# Side-chain replacements in a minibinder against a Pedobacter 4'-phosphopantetheinyl transferase

A site that interleaves charged side chains, nonpolar patches and exposed backbone poses a chemical problem: a binder must cover the nonpolar surface without stranding polar groups away from water. The site considered here belongs to a 4'-phosphopantetheinyl transferase from Pedobacter, and the binder is a 78-residue miniprotein. All structures and binding effects are computed, and none has been tested experimentally.

Target sequence: MKDILFNDEPSWSRYNKDLGLERNAIHIFKIETDSFYEQIKLLYNNVLSEAELIKANRYAQIKDKKRHIVSRYALRNILSDFTGTGASSIQFLYTAGKKPYLKEIEFNVTHSNNAVLIAVSDQLIGIDMEYINKDFDYKILIPTVFNQPEQQFIDSGLNRLICFYLLWTRKEAFLKATGEGLTDTMDQVNSLQPVITRGDLGFHVKSLLINGSYMMSLATENNNDQIYYWNYE

Starting binder sequence: MSDIRVRFELDRDQYDRFAERFSRFLGGKESVEDYVKRYDGGEVRVFEEGGRVVVELDAEDLLDNFFARQMVFLIRAR

Here is the predicted structure of the unmutated complex.
């Protein structure tokens, strides 16, 4: 039996900062990499830092370079809208695991294929999005990543690949929210639960299928937060 | 900016198991070495040092890239 952990995909609104940015809400920005790159390809040198430009030029594949550029450009401009700091003037701090952060606002970035998501909140937040690749052989991950109830959920699903990405993104979103990063104990992150806990931390995890092509999971501290879904164009 | 890498040191048997598993993960279409040359999610390095095989991944890419994260789990797999 399929256990329904999905929310219905919401309508994505065209982003307009003049409509007000409620700081007590969660904001999720969706960026389409190829089209957005075409808009910013003559502009991004003035916004990205020297270090970000150097990293962009280290990618062997142009699609990875574009995705890095788009992600950092959008991130800087979105955070500028929330903080009032100029996009090129934002100075990121980094965790020991090299996750960028700011002291005044929480954010989290994920990307896959031709899409970037950026989540912004006043509270701890984690987001993960994966393009559903039908050629992916997920079975070799099963013994390491999933506990027995999760393996049974995937094996019993009508679409096993979808079930895999569902549980995977739920684990990743949670781990991003805790800041834990790389862990040996993925199977101890119980992705079937609507609230996932680890130590004293608990996060509500919600999942969406975006356009039938991407699985997205979001981990938040509160279940009742307003969530805004923006197309960032 | 920090350019910090996550580093795994493997003996030959550990590396060979990882490499075979990662090739299967990619559908048997390419080797780890071929993937490293064209890896689309970031920088991955594989080299020998002190009689061991070293696999290094960009720390920022481990946060954001599905395939980089998969390498870690496949390295750890028994």
């Amino acid at each position: 039996m399929k256990d329904i952990l999905f929310n219905d995909e919401p309508s994505w609104s065209r982003y307009n900062k003049d409509l007000g940015l409620e700081r007590n809400a969660i904001h999720i920005f969706k960026i389409e990499t190829d089209s957005f790159y075409e808009q910013i390809k003559l502009l991004y040198n003035n916004v990205l830092s020297e270090a970000e430009l150097i990293k962009a030029n280290r990618y062997a594949q142009i699609k990875d370079k574009k995705r890095h550029i788009v992600s950092r450009y959008a991130l800087r401009n979105i955070l500028s809208d929330f903080t009032g700091t100029g996009a090129s003037s934002i100075q990121f701090l980094y965790t020991a695991g090299k996750k960028p952060y700011l002291k005044e606002i929480e954010f989290n970035v994920t990307h896959s294929n031709n899409a970037v998501l950026i989540a912004v909140s006043d509270q701890l937040i984690g987001i993960d999005m994966e393009y559903i690749n039908k050629d992916f052989d997920y079975k070799i991950l099963i013994p390491t990543v999933f506990n027995q109830p999760e393996q049974q959920f995937i094996d019993s699903g009508l679409n096993r690949l979808i079930c895999f990405y569902l549980l995977w993104t739920r684990k990743e979103a949670f781990l991003k929210a805790t800041g834990e990063g790389l862990t040996d104990t993925m199977d101890q992150v119980n992705s079937l639960q609507p609230v996932i806990t680890r130590g004293d931390l608990g996060f509500h995890v919600k999942s969406l299928l975006i356009n039938g092509s991407y699985m997205m999971s979001l981990a938040t501290e509160n279940n009742n937060d307003q969530i805004y879904y923006w197309n960032y164009e | 900016m920090s350019d910090i890498r996550v580093r795994f040191e493997l003996d030959r048997d550990q590396y060979d198991r990882f490499a075979e598993r990662f090739s299967r993960f990619l559908g048997g279409k390419e080797s780890v070495e071929d993937y490293v040359k064209r890896y689309d999610g970031g920088e991955v390095r594989v080299f020998e040092e002190g009689g061991r095989v070293v696999v290094e991944l960009d720390a920022e890419d481990l946060l954001d890239n599905f395939f980089a994260r998969q390498m870690v789990f496949l390295i750890r797999a028994r």

In the starting model, the binder's acidic helix 3 faces target K55, K98, K99 and H111, while helices 1 and 4 meet a largely nonpolar surface around target F136, L141 and W168. Each step modifies the running best and is compared with it.

## Loop 41 and the faces of helices 3 and 4

For the first step, G41H, the model predicts essentially unaltered binding. The backbone of binder G41 hydrogen-bonds to target D64, whereas histidine loses that bond and only grazes target R58. Binder R24 also gains contact with target I140. These changes bring no net advantage, and the starting design remains the running best.

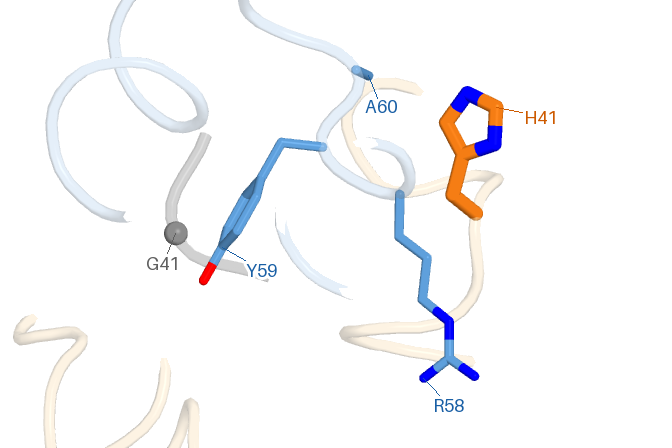
G41H near target R58, Y59 and A60, with the earlier binder laid onto the new pose, the old residue in gray, the new in orange and the target's in blue. Dashes in these pictures mark polar contacts in a single prediction; a bond that most other predictions lack is treated as absent in the text.

The L63W variant is predicted to engage the target more strongly than the running best. On helix 3, leucine rests against target K99. Tryptophan reaches across target G97 to K99, K176 and G179 to G181, and hydrogen-bonds to the G97 backbone, while its own backbone bonds to K176. Glycines leave the target's main chain accessible, which probably suits a broad ring carrying an NH donor. Polar contacts elsewhere also rearrange, including a new backbone bond between binder F25 and target D137. L63W is carried forward.

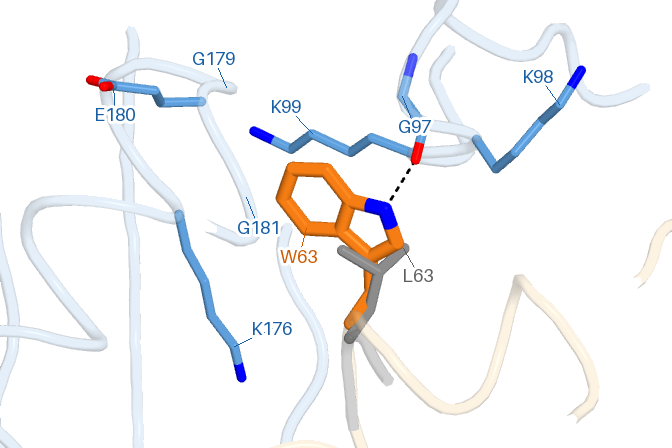
L63W among target G97 to K99, K176 and G179 to G181.

With Q70V, the binder is expected to bind more tightly. The helix 4 glutamine lies against target L141 and W168, and valine keeps only L141. The likely benefit is the removal of a polar amide from nonpolar surroundings, although other contacts shift too, with binder D58 regaining a salt bridge to target K55 and binder D64 forming a hydrogen bond to target H111. Q70V joins the running best.

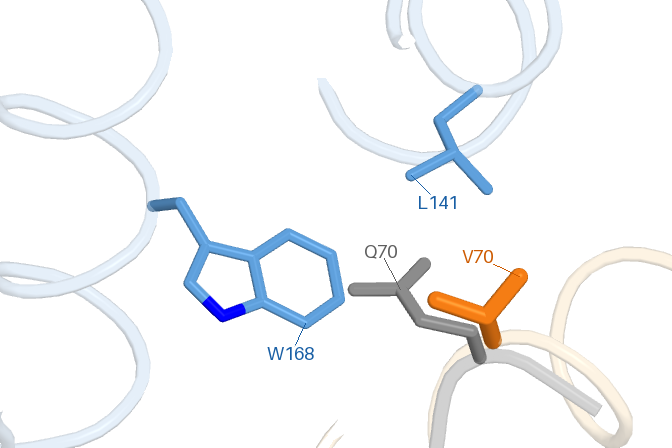
Q70V beside target L141 and W168.

The predicted effect of A59S/F67W is reduced target engagement. Binder A59 on helix 3 touches target K98, and binder F67 on helix 4 touches target F136, but neither successor holds a stable contact. Serine may be too polar or tryptophan too bulky, and the paired replacement cannot separate these possibilities. Both are discarded.

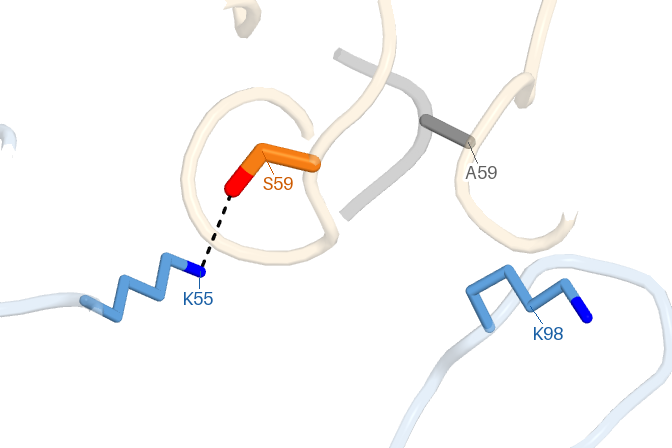
A59S with target K55 and K98.

## Acidic side chains of helix 3

Modelling of D61M indicates about the same binding. Methionine gives up the aspartate's polar contacts, including a salt bridge to target K55, and finds no lasting partner. Binder D58 and E60 also pair with that lysine, which may make this charge dispensable. The running best keeps D61.

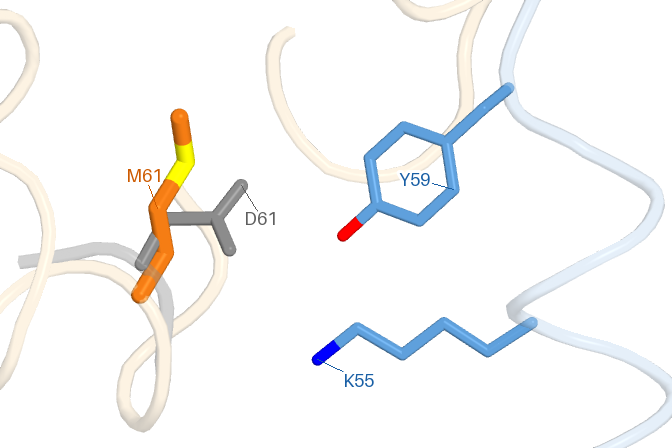
D61M with target K55 and Y59.

The D64L variant is predicted to engage the target far less strongly than the running best. Binder D64 lies against target H111 and hydrogen-bonds to it, a bond that a leucine side chain cannot make. The loss of this polar partner is a plausible cause, but the variant cannot be placed reliably on the target, so its contacts are unknown. It is dropped.

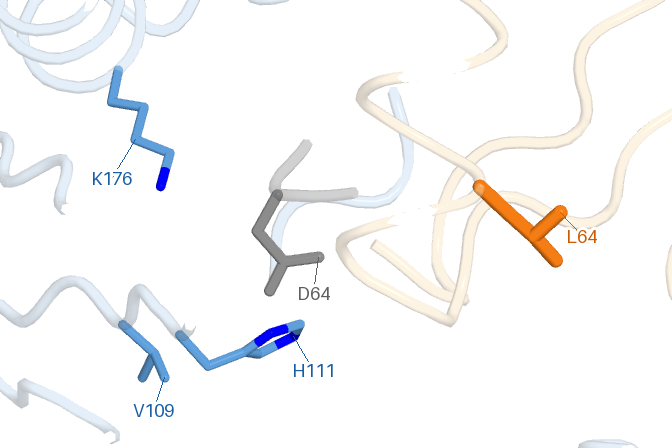
D64L laid onto the earlier design's pose, near target V109, H111 and K176.

With D64E, the binder is expected to bind about as tightly as before. Glutamate preserves the hydrogen bond to target H111 and extends to target V109. Set beside the leucine result, this suggests that the carboxylate matters more than the length of the side chain. The binder retains D64.

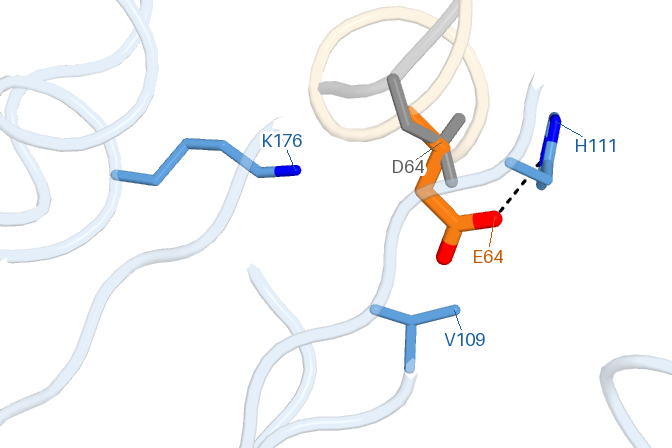
D64E near target V109, H111 and K176.

## Helices 4 and 1 around target E172 and L141

The computed effect of R69F is a large reduction in engagement. Binder R69 on helix 4 forms a salt bridge with target E172 and a hydrogen bond to the backbone of target G181. Phenylalanine can supply neither and may leave these groups unsatisfied, though the model offers no trustworthy arrangement of the complex to confirm this. R69 stays.

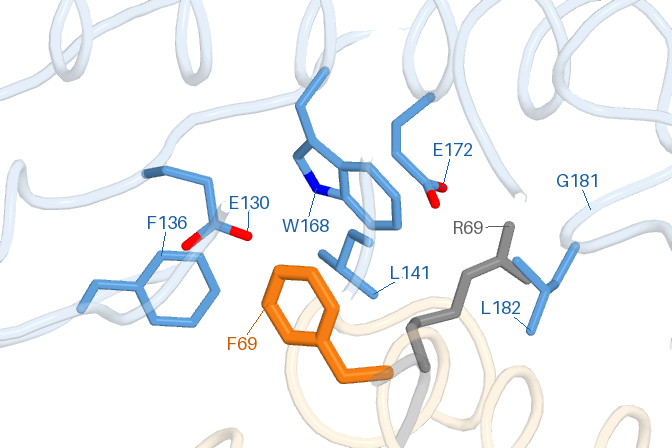
R69F with target W168, E172, G181, L182 and neighbouring residues.

For V70I, the model reports little change in binding. Isoleucine keeps contact with target L141 and adds target W168, while the hydrogen bond from binder D64 to target H111 disappears. Since glutamine also reaches W168, nonpolar character seems to count for more here than that extra contact. Valine is retained.

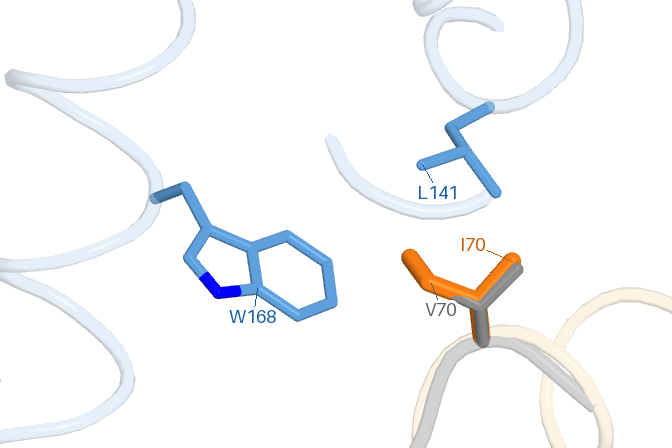
V70I beside target L141 and W168.

The E60Q/R69Q variant is predicted to engage the target about as strongly as the running best. On helix 3, Q60 loses the salt bridge to target K55 and only brushes the surface. Binder Q69 exchanges the arginine's salt bridge and backbone bond for a hydrogen bond to target E172 and contact with target L182. The contrast with phenylalanine suggests that a neutral hydrogen-bond donor can serve at position 69, although the two replacements could offset each other. Neither is adopted.

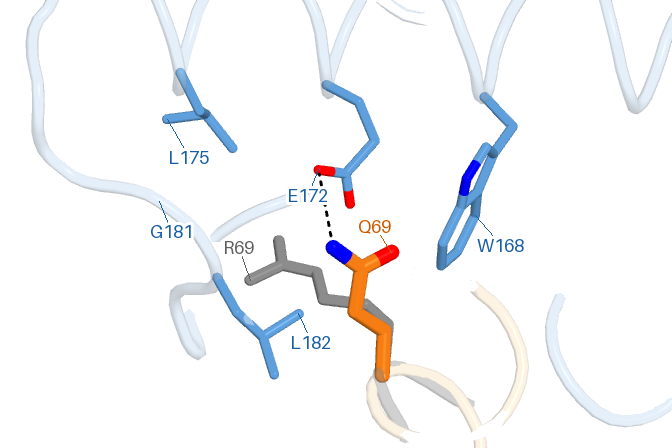
R69Q with target W168, E172, L175, G181 and L182.

With F25H, the binder is expected to bind far less tightly. Binder F25 on helix 1 nestles among target F136, D137, Y138, I140 and L141. Histidine still touches F136, I140 and L141 and hydrogen-bonds to the D137 backbone, but loses Y138. With so much contact preserved, the penalty probably reflects burial of a smaller, more polar ring in a hydrophobic patch. F25 is kept.

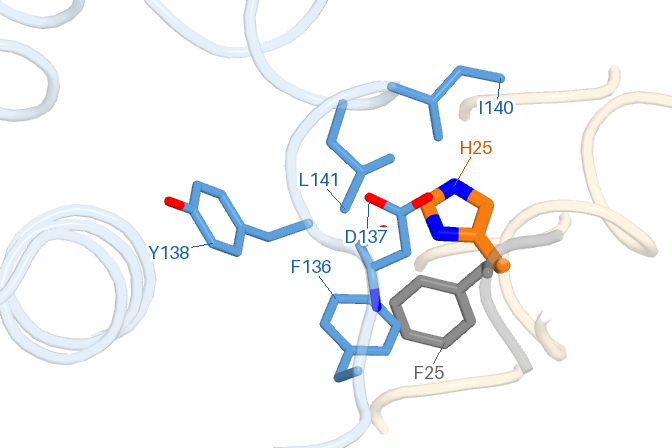
F25H among target F136, D137, Y138, I140 and L141.

## The N-terminal loop, strand 3 and the ends of helix 4

The predicted effect of I4R is improved engagement. In the N-terminal loop, isoleucine leans on target K98, whereas arginine has no persistent partner. Binder Y39 also loses contact with target Q61, and binder D64 loses its hydrogen bond to target H111. The contacts do not explain the gain. I4R is carried forward.

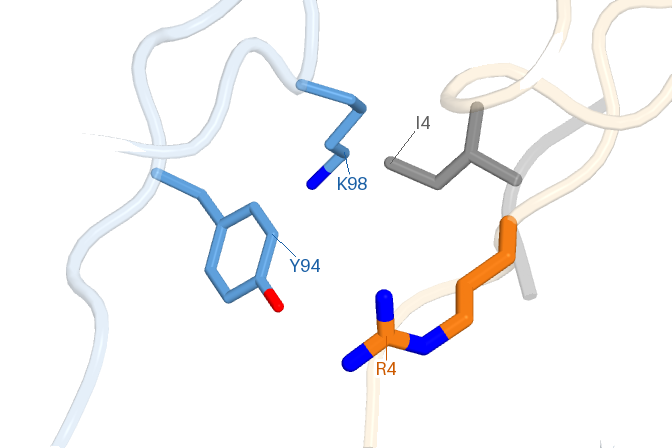
I4R near target Y94 and K98.

Modelling of V72A/F73I indicates improved binding. On helix 4, alanine maintains the valine's contact with target L182. Isoleucine keeps the phenylalanine's contacts with target V145 and M186 and adds target T144 and W168. A branched aliphatic side chain with a smaller neighbour may fit this nonpolar surface more closely, but neither replacement is tested alone. Both enter the running best.

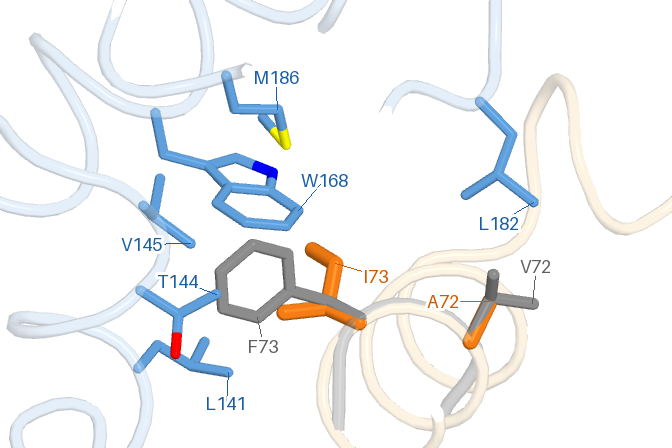
V72A/F73I with target L141, T144, V145, W168, L182 and M186.

The D58Y variant is predicted to engage the target less strongly than the running best. The strand 3 aspartate forms a salt bridge with target K55, while tyrosine merely skims target K55 and R58. This basic patch appears to prefer a negative charge to an aromatic ring, and the binder keeps D58.

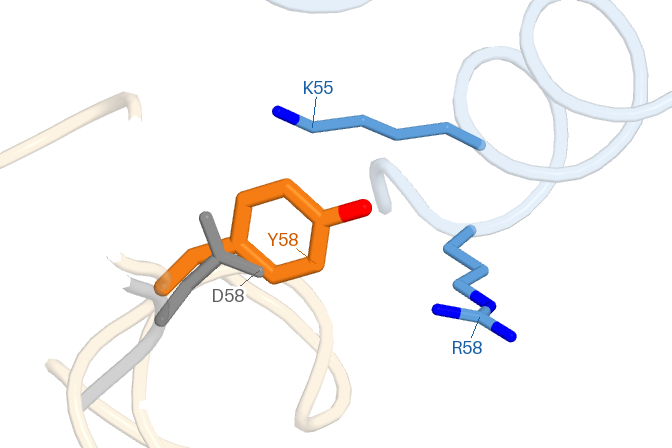
D58Y beside target K55 and R58.

With F66R/A77H, the binder is expected to bind less tightly. Binder F66 on helix 4 contacts target E130, F136 and W168; arginine gains a salt bridge to E130 but loses W168. In the C-terminal loop, histidine meets target T144 more fully than alanine does, while binder I73 loses target T144 and binder L74 loses target L141. Looser nonpolar packing along helix 4 may outweigh the new contacts, though either replacement could be responsible. Both are discarded.

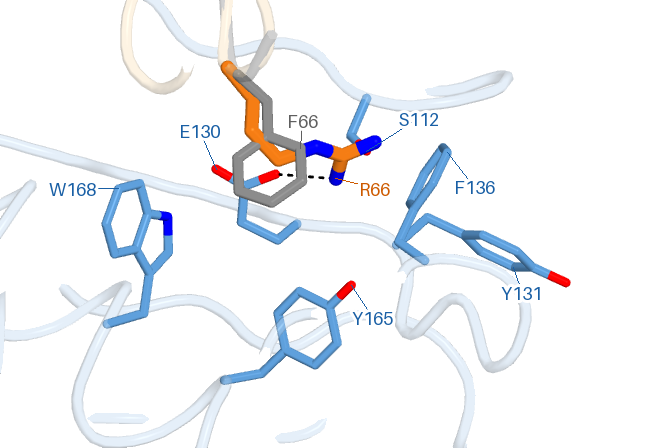
F66R with target E130, F136, W168 and neighbouring residues.

## The complete interface

The best design overall carries I4R/L63W/Q70V/V72A/F73I. It is predicted to bind far better than the starting design, and its interface is modelled with confidence.

Final binder sequence: MSDRRVRFELDRDQYDRFAERFSRFLGGKESVEDYVKRYDGGEVRVFEEGGRVVVELDAEDLWDNFFARVMAILIRAR

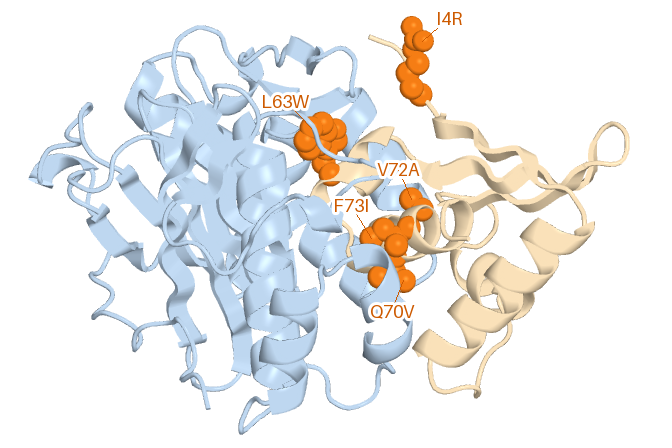
The final complex, with the target in pale blue, the binder in pale orange and side chains that differ from the start as orange spheres.

The predictions favor a nonpolar binder face against target F136, L141, V145, W168 and M186, with phenylalanine at position 25, valine or isoleucine at 70, the A72/I73 pair, and F66 and F67 left in place. They also favor tryptophan at binder position 63, where it spans the glycine-containing loops and bonds to the target backbone.

Around this face, the predictions favor a carboxylate at binder position 64 for target H111, a hydrogen-bond donor at 69 for target E172, and aspartate at 58 for target K55. Binder positions 41, 60 and 61 appear more tolerant, and arginine is preferred at 4 for no evident structural reason. The replacements to avoid most are those that mismatch the local polarity: a polar ring at 25, or a hydrophobic side chain at 64 or 69.